# Recognition of ArsD by a Helical Minibinder

A phenylalanine in a surface loop marks this site on ArsD, the arsenical resistance operon trans-acting repressor from Spirochaetaceae. With a second phenylalanine on the adjoining helix, it formed a hydrophobic patch against which a 63-residue minibinder was modelled.

Target sequence: MNAEQVVRIFVPPTGECAGDNTWEKAARGIEERLRRRTGIKVRFETIYLFSPEFFAHPEVAQLIQSGQKPPIIMVNNRIIQAGGKLRERTIREALEG

Starting binder: QLNFEDLSEEEKLEVILAFIRGLLTWVRKQIKEASPERAKIYRKWEKILEKRYKKVLEEYNKQ

Computed backbone of the complex, before any changes:
């Protein structure tokens, strides 16, 4: 079974910032490198806090309310990181199991 | 035991409204307790949540 894996990255709302989200650019770079280097069938989603998509993930809302800071990184349905930087190795290791 | 995806559209909107109310309560507490620098971030979050609440409530009232 070669099902596509999903990496969801929950980031702060940025509607009033410079427009470009540096999180989204970093995630896109990691996605491309992972596909090229590993051959893993993976899709990245950037989800802004409080967007409609965010509310489908109540476990992320609970982390925010407990004081955890974005970014929140979820691989498939497992939260692997809260806060810090986006790092290819962390995401690759979660994808590989 | 009900998963969010199994809920009717009306029920999904009710769950979202409850989530937003809880997040607003939490954010308003953070604004009160945070440093001035961090409170600016939480005031932005409050505005976004209030706007989202109004939009979801609008959709809910159409049900």
């Amino acid at each position: 079974m070669n099902a596509e894996q999903v990496v969801r990255i929950f980031v702060p709302p940025t509607g009033e910032c410079a427009g470009d989200n540096t999180w989204e650019k970093a995630a896109r770079g990691i996605e491309e490198r992972l596909r090229r280097r590993t051959g893993i069938k993976v899709r990245f989603e950037t989800i802004y806090l409080f967007s409609p998509e965010f509310f489908a993930h109540p476990e992320v809302a609970q982390l925010i309310q407990s004081g955890q800071k974005p970014p929140i990184i979820m691989v498939n349905n497992r939260i692997i990181q809260a806060g810090g930087k986006l790092r290819e190795r962390t995401i690759r290791e979660a994808l590989e199991g | 035991q009900l998963n969010f995806e199994d809920l009717s559209e009306e029920e999904k909107l009710e769950v979202i409204l409850a989530f937003i109310r809880g997040l607003l309560t939490w954010v308003r507490k953070q604004i009160k307790e945070a440093s001035p620098e961090r409170a600016k971030i939480y005031r932005k979050w409050e505005k976004i949540l209030e706007k989202r609440y109004k939009k979801v409530l609008e959709e809910y009232n159409k049900q």

All structures and binding effects described here were computed, and experiments might show otherwise.

At the start, the binder's first helix lay against target F55 and reached I64 and Q65. Its second helix met the loop phenylalanine, target F50, and nearby P13. Each trial was made on, and compared with, the best design so far.

## Trial 1: I20A, L23N and W26F

The model estimated that I20A, L23N and W26F together greatly diminished binding. On the binder's first helix, I20 had touched target F55, L23 had spanned F50, F55 and Q65, and W26 had met I64 and Q65. The variant had no reliable pose. Lost hydrophobic surface was a plausible cause, although no single mutation could be blamed.

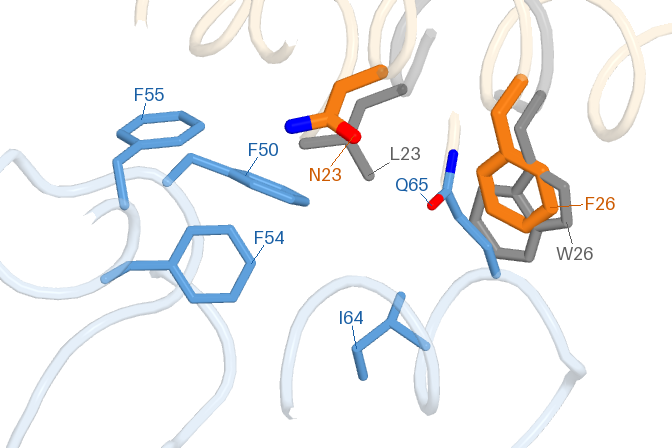
L23N and W26F laid onto the earlier pose, with old side chains gray, new ones orange, and target F50, F54, F55, I64 and Q65 blue. These views use one predicted model apiece and draw its polar contacts as dashes; some don't hold up in repeat predictions, and the text doesn't count them.

## Trial 2: K44Y

The predicted effect of K44Y was reduced target engagement. Binder K44, on the second helix, had formed a salt bridge with target E16, which neutral tyrosine cannot do. With the variant's placement uncertain, it was unclear whether the missing charge or the added ring mattered.

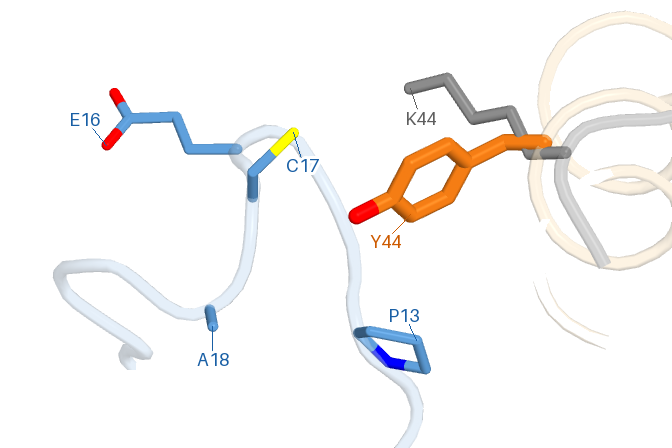
K44Y beside target P13, E16, C17 and A18.

## Trial 3: W45M

When binding was computed for W45M, the result was a large loss. Binder W45, on the second helix, had rested against target P13, L49 and F50. No dependable complex emerged, but a slender methionine probably could not replace the broad indole face.

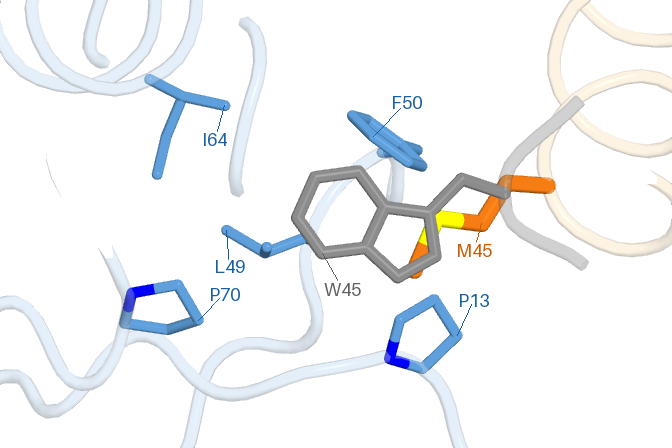
W45M with target P13, L49, F50, I64 and P70.

## Trial 4: E5R, L23M and R38Q

With E5R, L23M and R38Q, the binder ended up with weaker predicted binding. Its loop residue E5 had lacked a steady partner, L23 had touched target F50, F55 and Q65, and R38, on the second helix, had lain near target K69. Any relief of that like-charge pairing was apparently outweighed, though the unresolved pose could not show how.

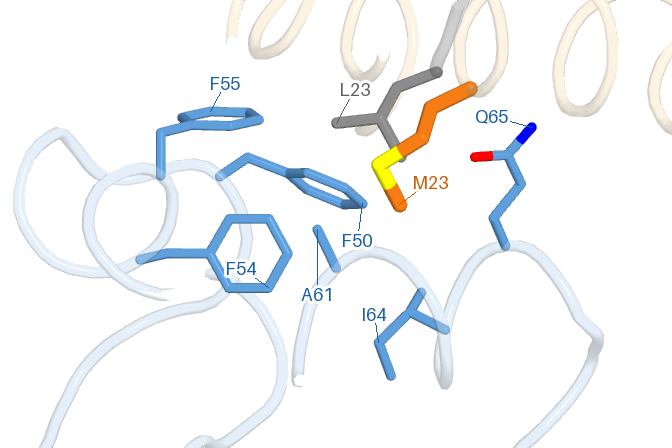
L23M among target F50, F54, F55, A61, I64 and Q65.

## Trial 5: W45F

As the model saw it, W45F was a large loss for binding, and it left the binder's position in doubt. Phenylalanine kept an aromatic ring where tryptophan had met target P13, L49 and F50. Taken with W45M, this suggested that the size and shape of the indole mattered beyond hydrophobic or aromatic character.

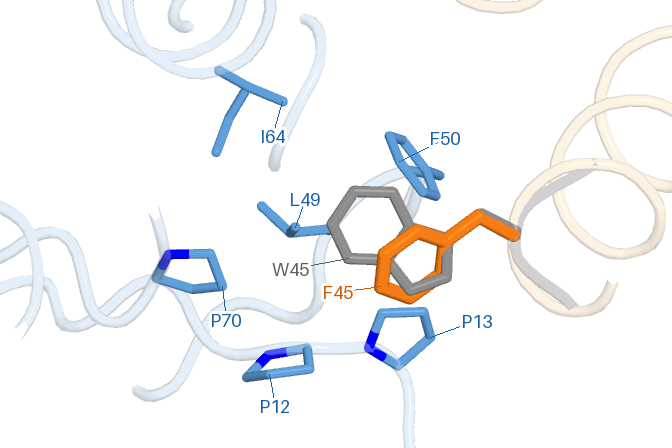
W45F laid onto the earlier pose, near target P12, P13, L49, F50, I64 and P70.

## Trial 6: R52V

R52V was estimated to diminish binding sharply. From the binder's second helix, R52 had donated a hydrogen bond to the backbone of target F50 and leaned on P52. The variant could not be placed reliably, but valine's short side chain has no donor, which probably contributed.

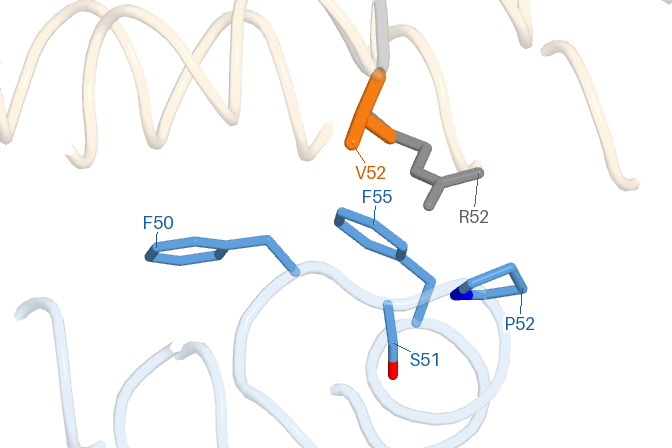
R52V superimposed on the earlier pose, with target F50, S51, P52 and F55.

## Trial 7: E5L

The computed effect of E5L was a reduction in target engagement. Binder E5 had made no lasting target contact from its loop, and the leucine variant gave no trustworthy pose, so the contacts did not explain the result.

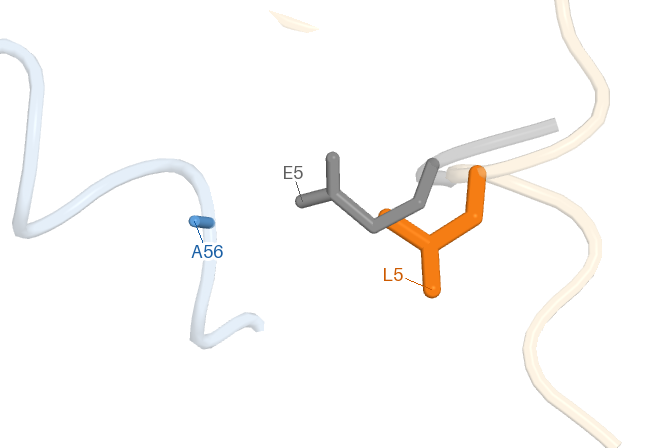
E5L laid onto the earlier pose, near target A56.

## Trial 8: I48M

Binding was modelled for I48M, and the result was a loss. Binder I48, on the second helix, had fitted against target P13 and F50. The new arrangement was uncertain, but flexible methionine may have filled that space less well than branched isoleucine.

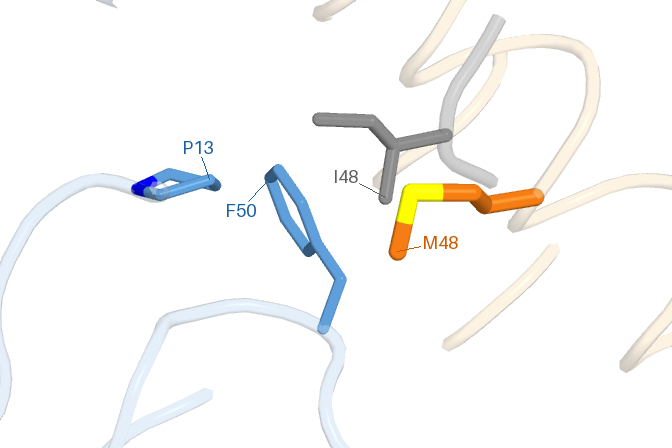
I48M beside target P13 and F50.

## Trial 9: I16F

As for I16F, the binder was predicted to bind far worse. Its I16, on the first helix, had contacted target F55. A bulky ring may have crowded that contact, although no settled pose was available to confirm this.

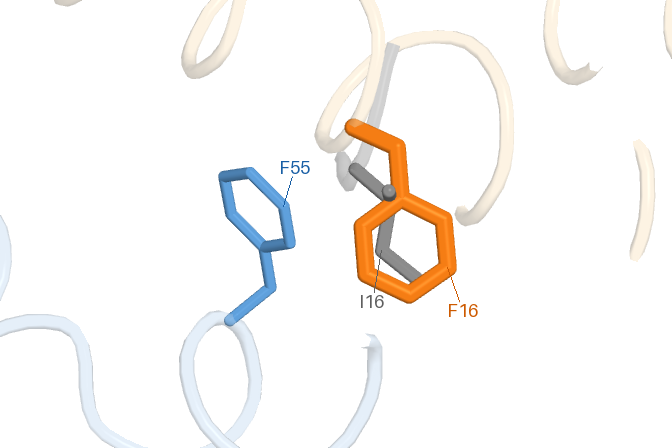
I16F next to target F55.

## Trial 10: L49V

In the model's view, L49V was a major loss for binding. Binder L49, on the second helix, had lain against target F50. Valine is shorter and less suited to helices, so either reach or helix stability may have suffered. The variant's own contacts remained undetermined.

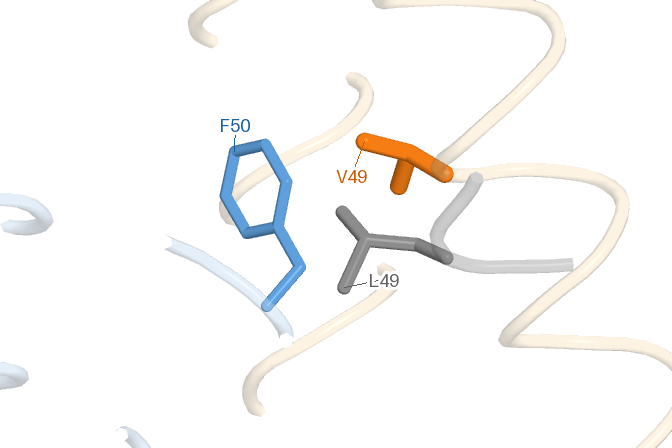
Binder mutation L49V beside target F50.

## Trial 11: E5R, F19Y and R52L

The model estimated that E5R, F19Y and R52L strongly diminished binding, and it found no convincing pose. Binder E5 had lacked steady contacts, while F19, on the first helix, had touched target F55 and P58. Like R52V, R52L removed the donor to the target F50 backbone, making it a plausible but unproven cause.

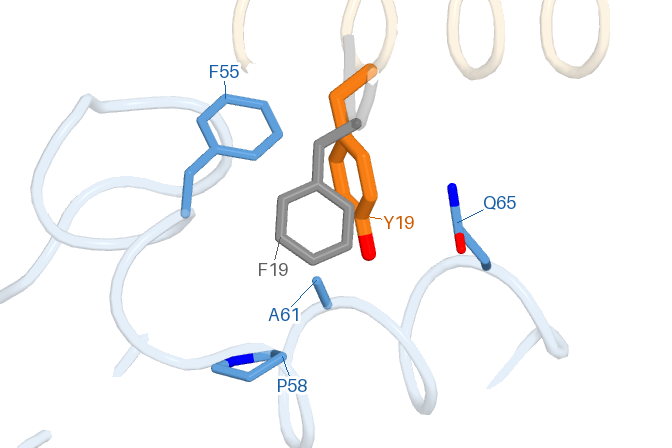
F19Y with target F55, P58, A61 and Q65.

## Trial 12: F19W, K44R and L49T

The predicted effect of F19W, K44R and L49T was greatly reduced engagement. These mutations enlarged the ring facing target F55 and P58, kept the positive charge near E16, and shortened the side chain facing F50 while making it polar. Their effects could not be separated, and the binding geometry was unclear. The starting binder remained the best design so far.

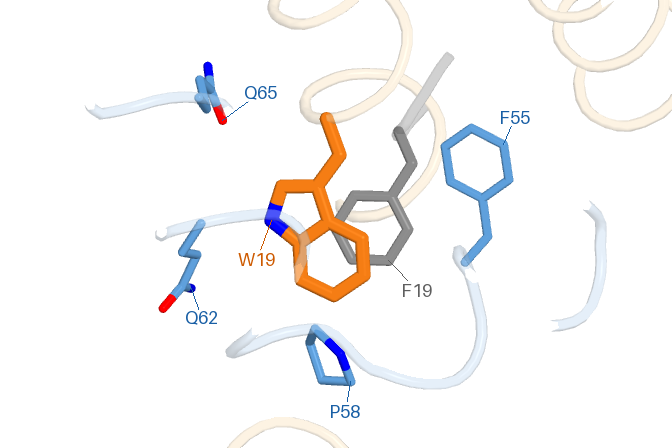
F19W with target F55, P58, Q62 and Q65.

## Trial 13: W26F, K44E and K55E

When binding was computed for W26F, K44E and K55E, the result was a large gain, and all three were carried forward. Binder W26 had touched target I64 and Q65 and hydrogen-bonded to the Q65 backbone, whereas F26 lay against Q65 and G67 without that bond. On the binder's second helix, E44 gave up the salt bridge to target E16, and position 55 still had no steady partner. Binder W45 gained a contact with target P70.

The smaller ring may have let the helices settle differently, or the added negative charge may have helped. No mutation was isolated, and W26F had also been part of the unfavorable first trial.

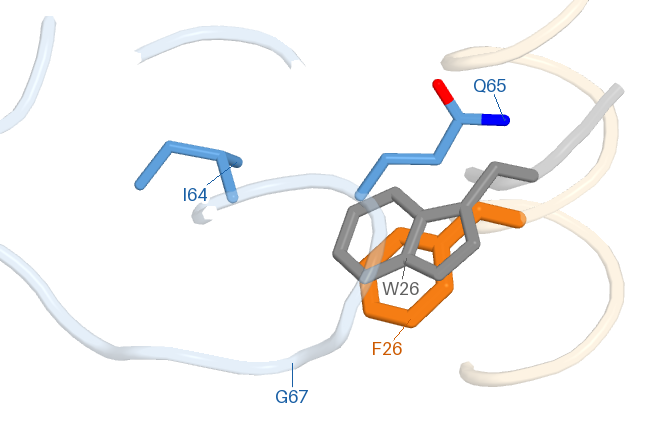
W26F beside target I64, Q65 and G67.

## Trial 14: Q1H

With Q1H, the binder was expected to bind about as well as before. Neither residue at this loop position, the binder's amino terminus, engaged the target consistently. The mutation was not kept.

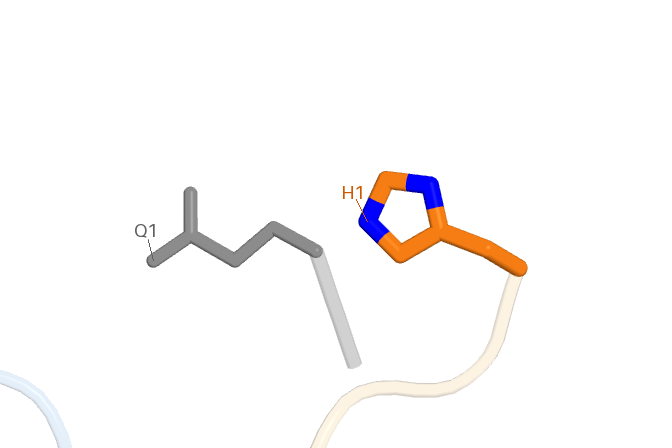
Q1H with the old binder laid onto the new pose and no target residue close enough to draw.

## Trial 15: R52Y

By the model's reckoning, R52Y was a large loss for binding, with no well-defined complex. Tyrosine can donate a hydrogen bond, but its rigid ring probably could not reproduce arginine's approach to the target F50 backbone alongside P52.

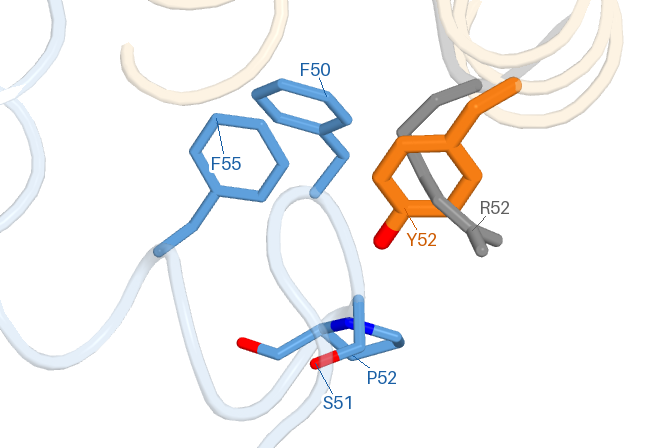
R52Y with target F50, S51, P52 and F55.

## Trial 16: I16T

I16T was estimated to boost binding, and it was retained. Threonine preserved isoleucine's contact with target F55, and F4, in a binder loop, now reached that ring too. Together with I16F, this suggested that a compact side chain here left room for closer packing around target F55.

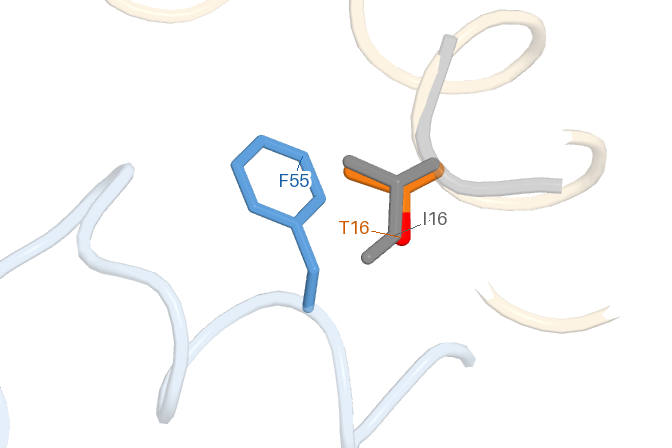
I16T next to target F55.

## Trial 17: F19L

The predicted effect of F19L was improved engagement, and it too was kept. In the best design so far, binder F19 had touched target F55, P58, A61 and Q62, and leucine retained all but Q62. The smaller side chain may have fitted more comfortably, although no new contact explained the gain.

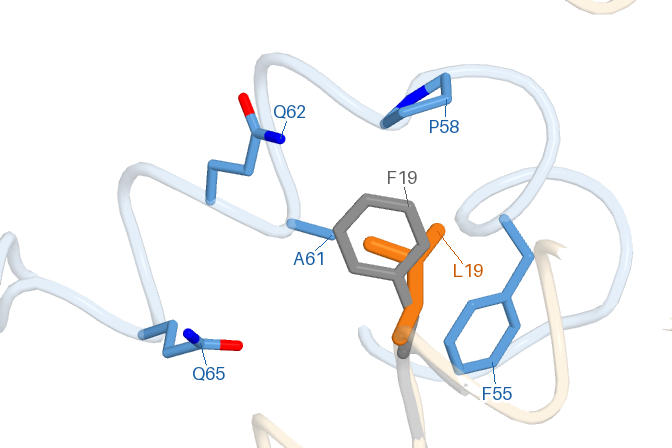
F19L among target F55, P58, A61, Q62 and Q65.

## The final design

The best design overall carried I16T, F19L, W26F, K44E and K55E. It was predicted to bind far better than the start, with a confidently modelled interface.

Final binder: QLNFEDLSEEEKLEVTLALIRGLLTFVRKQIKEASPERAKIYREWEKILEKRYKEVLEEYNKQ

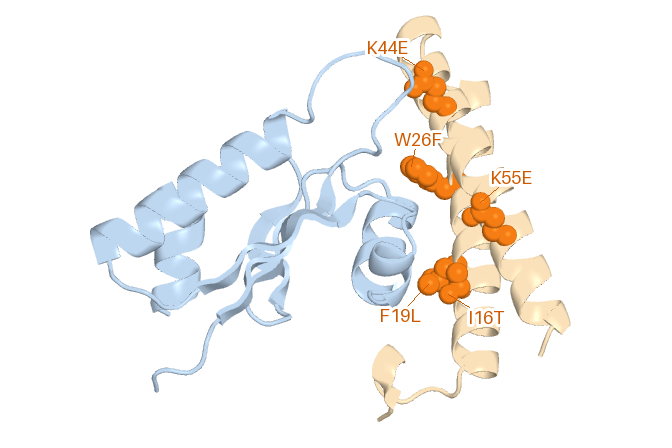
The final complex, with the target pale blue, the binder pale orange, and side chains that differ from the start as orange spheres.

## What ArsD asks of a binder

Around target F50 and P13, the predictions favored the binder's original second-helix residues: a broad tryptophan at 45, isoleucine at 48, leucine at 49, and an arginine at 52 that reached the F50 backbone. Every single replacement tried at these positions lowered predicted binding, even the conservative ones.

Around target F55, they favored compact side chains, with binder T16 and L19 accompanied by hydrophobic F4, I20 and L23. Binder F26, facing target Q65 and G67, was favored in combination with glutamates at 44 and 55, and that design did without the salt bridge to target E16. The changes to avoid, according to the predictions, were a bulky ring at binder position 16, a smaller side chain at 45 or 49, and loss of the arginine at 52.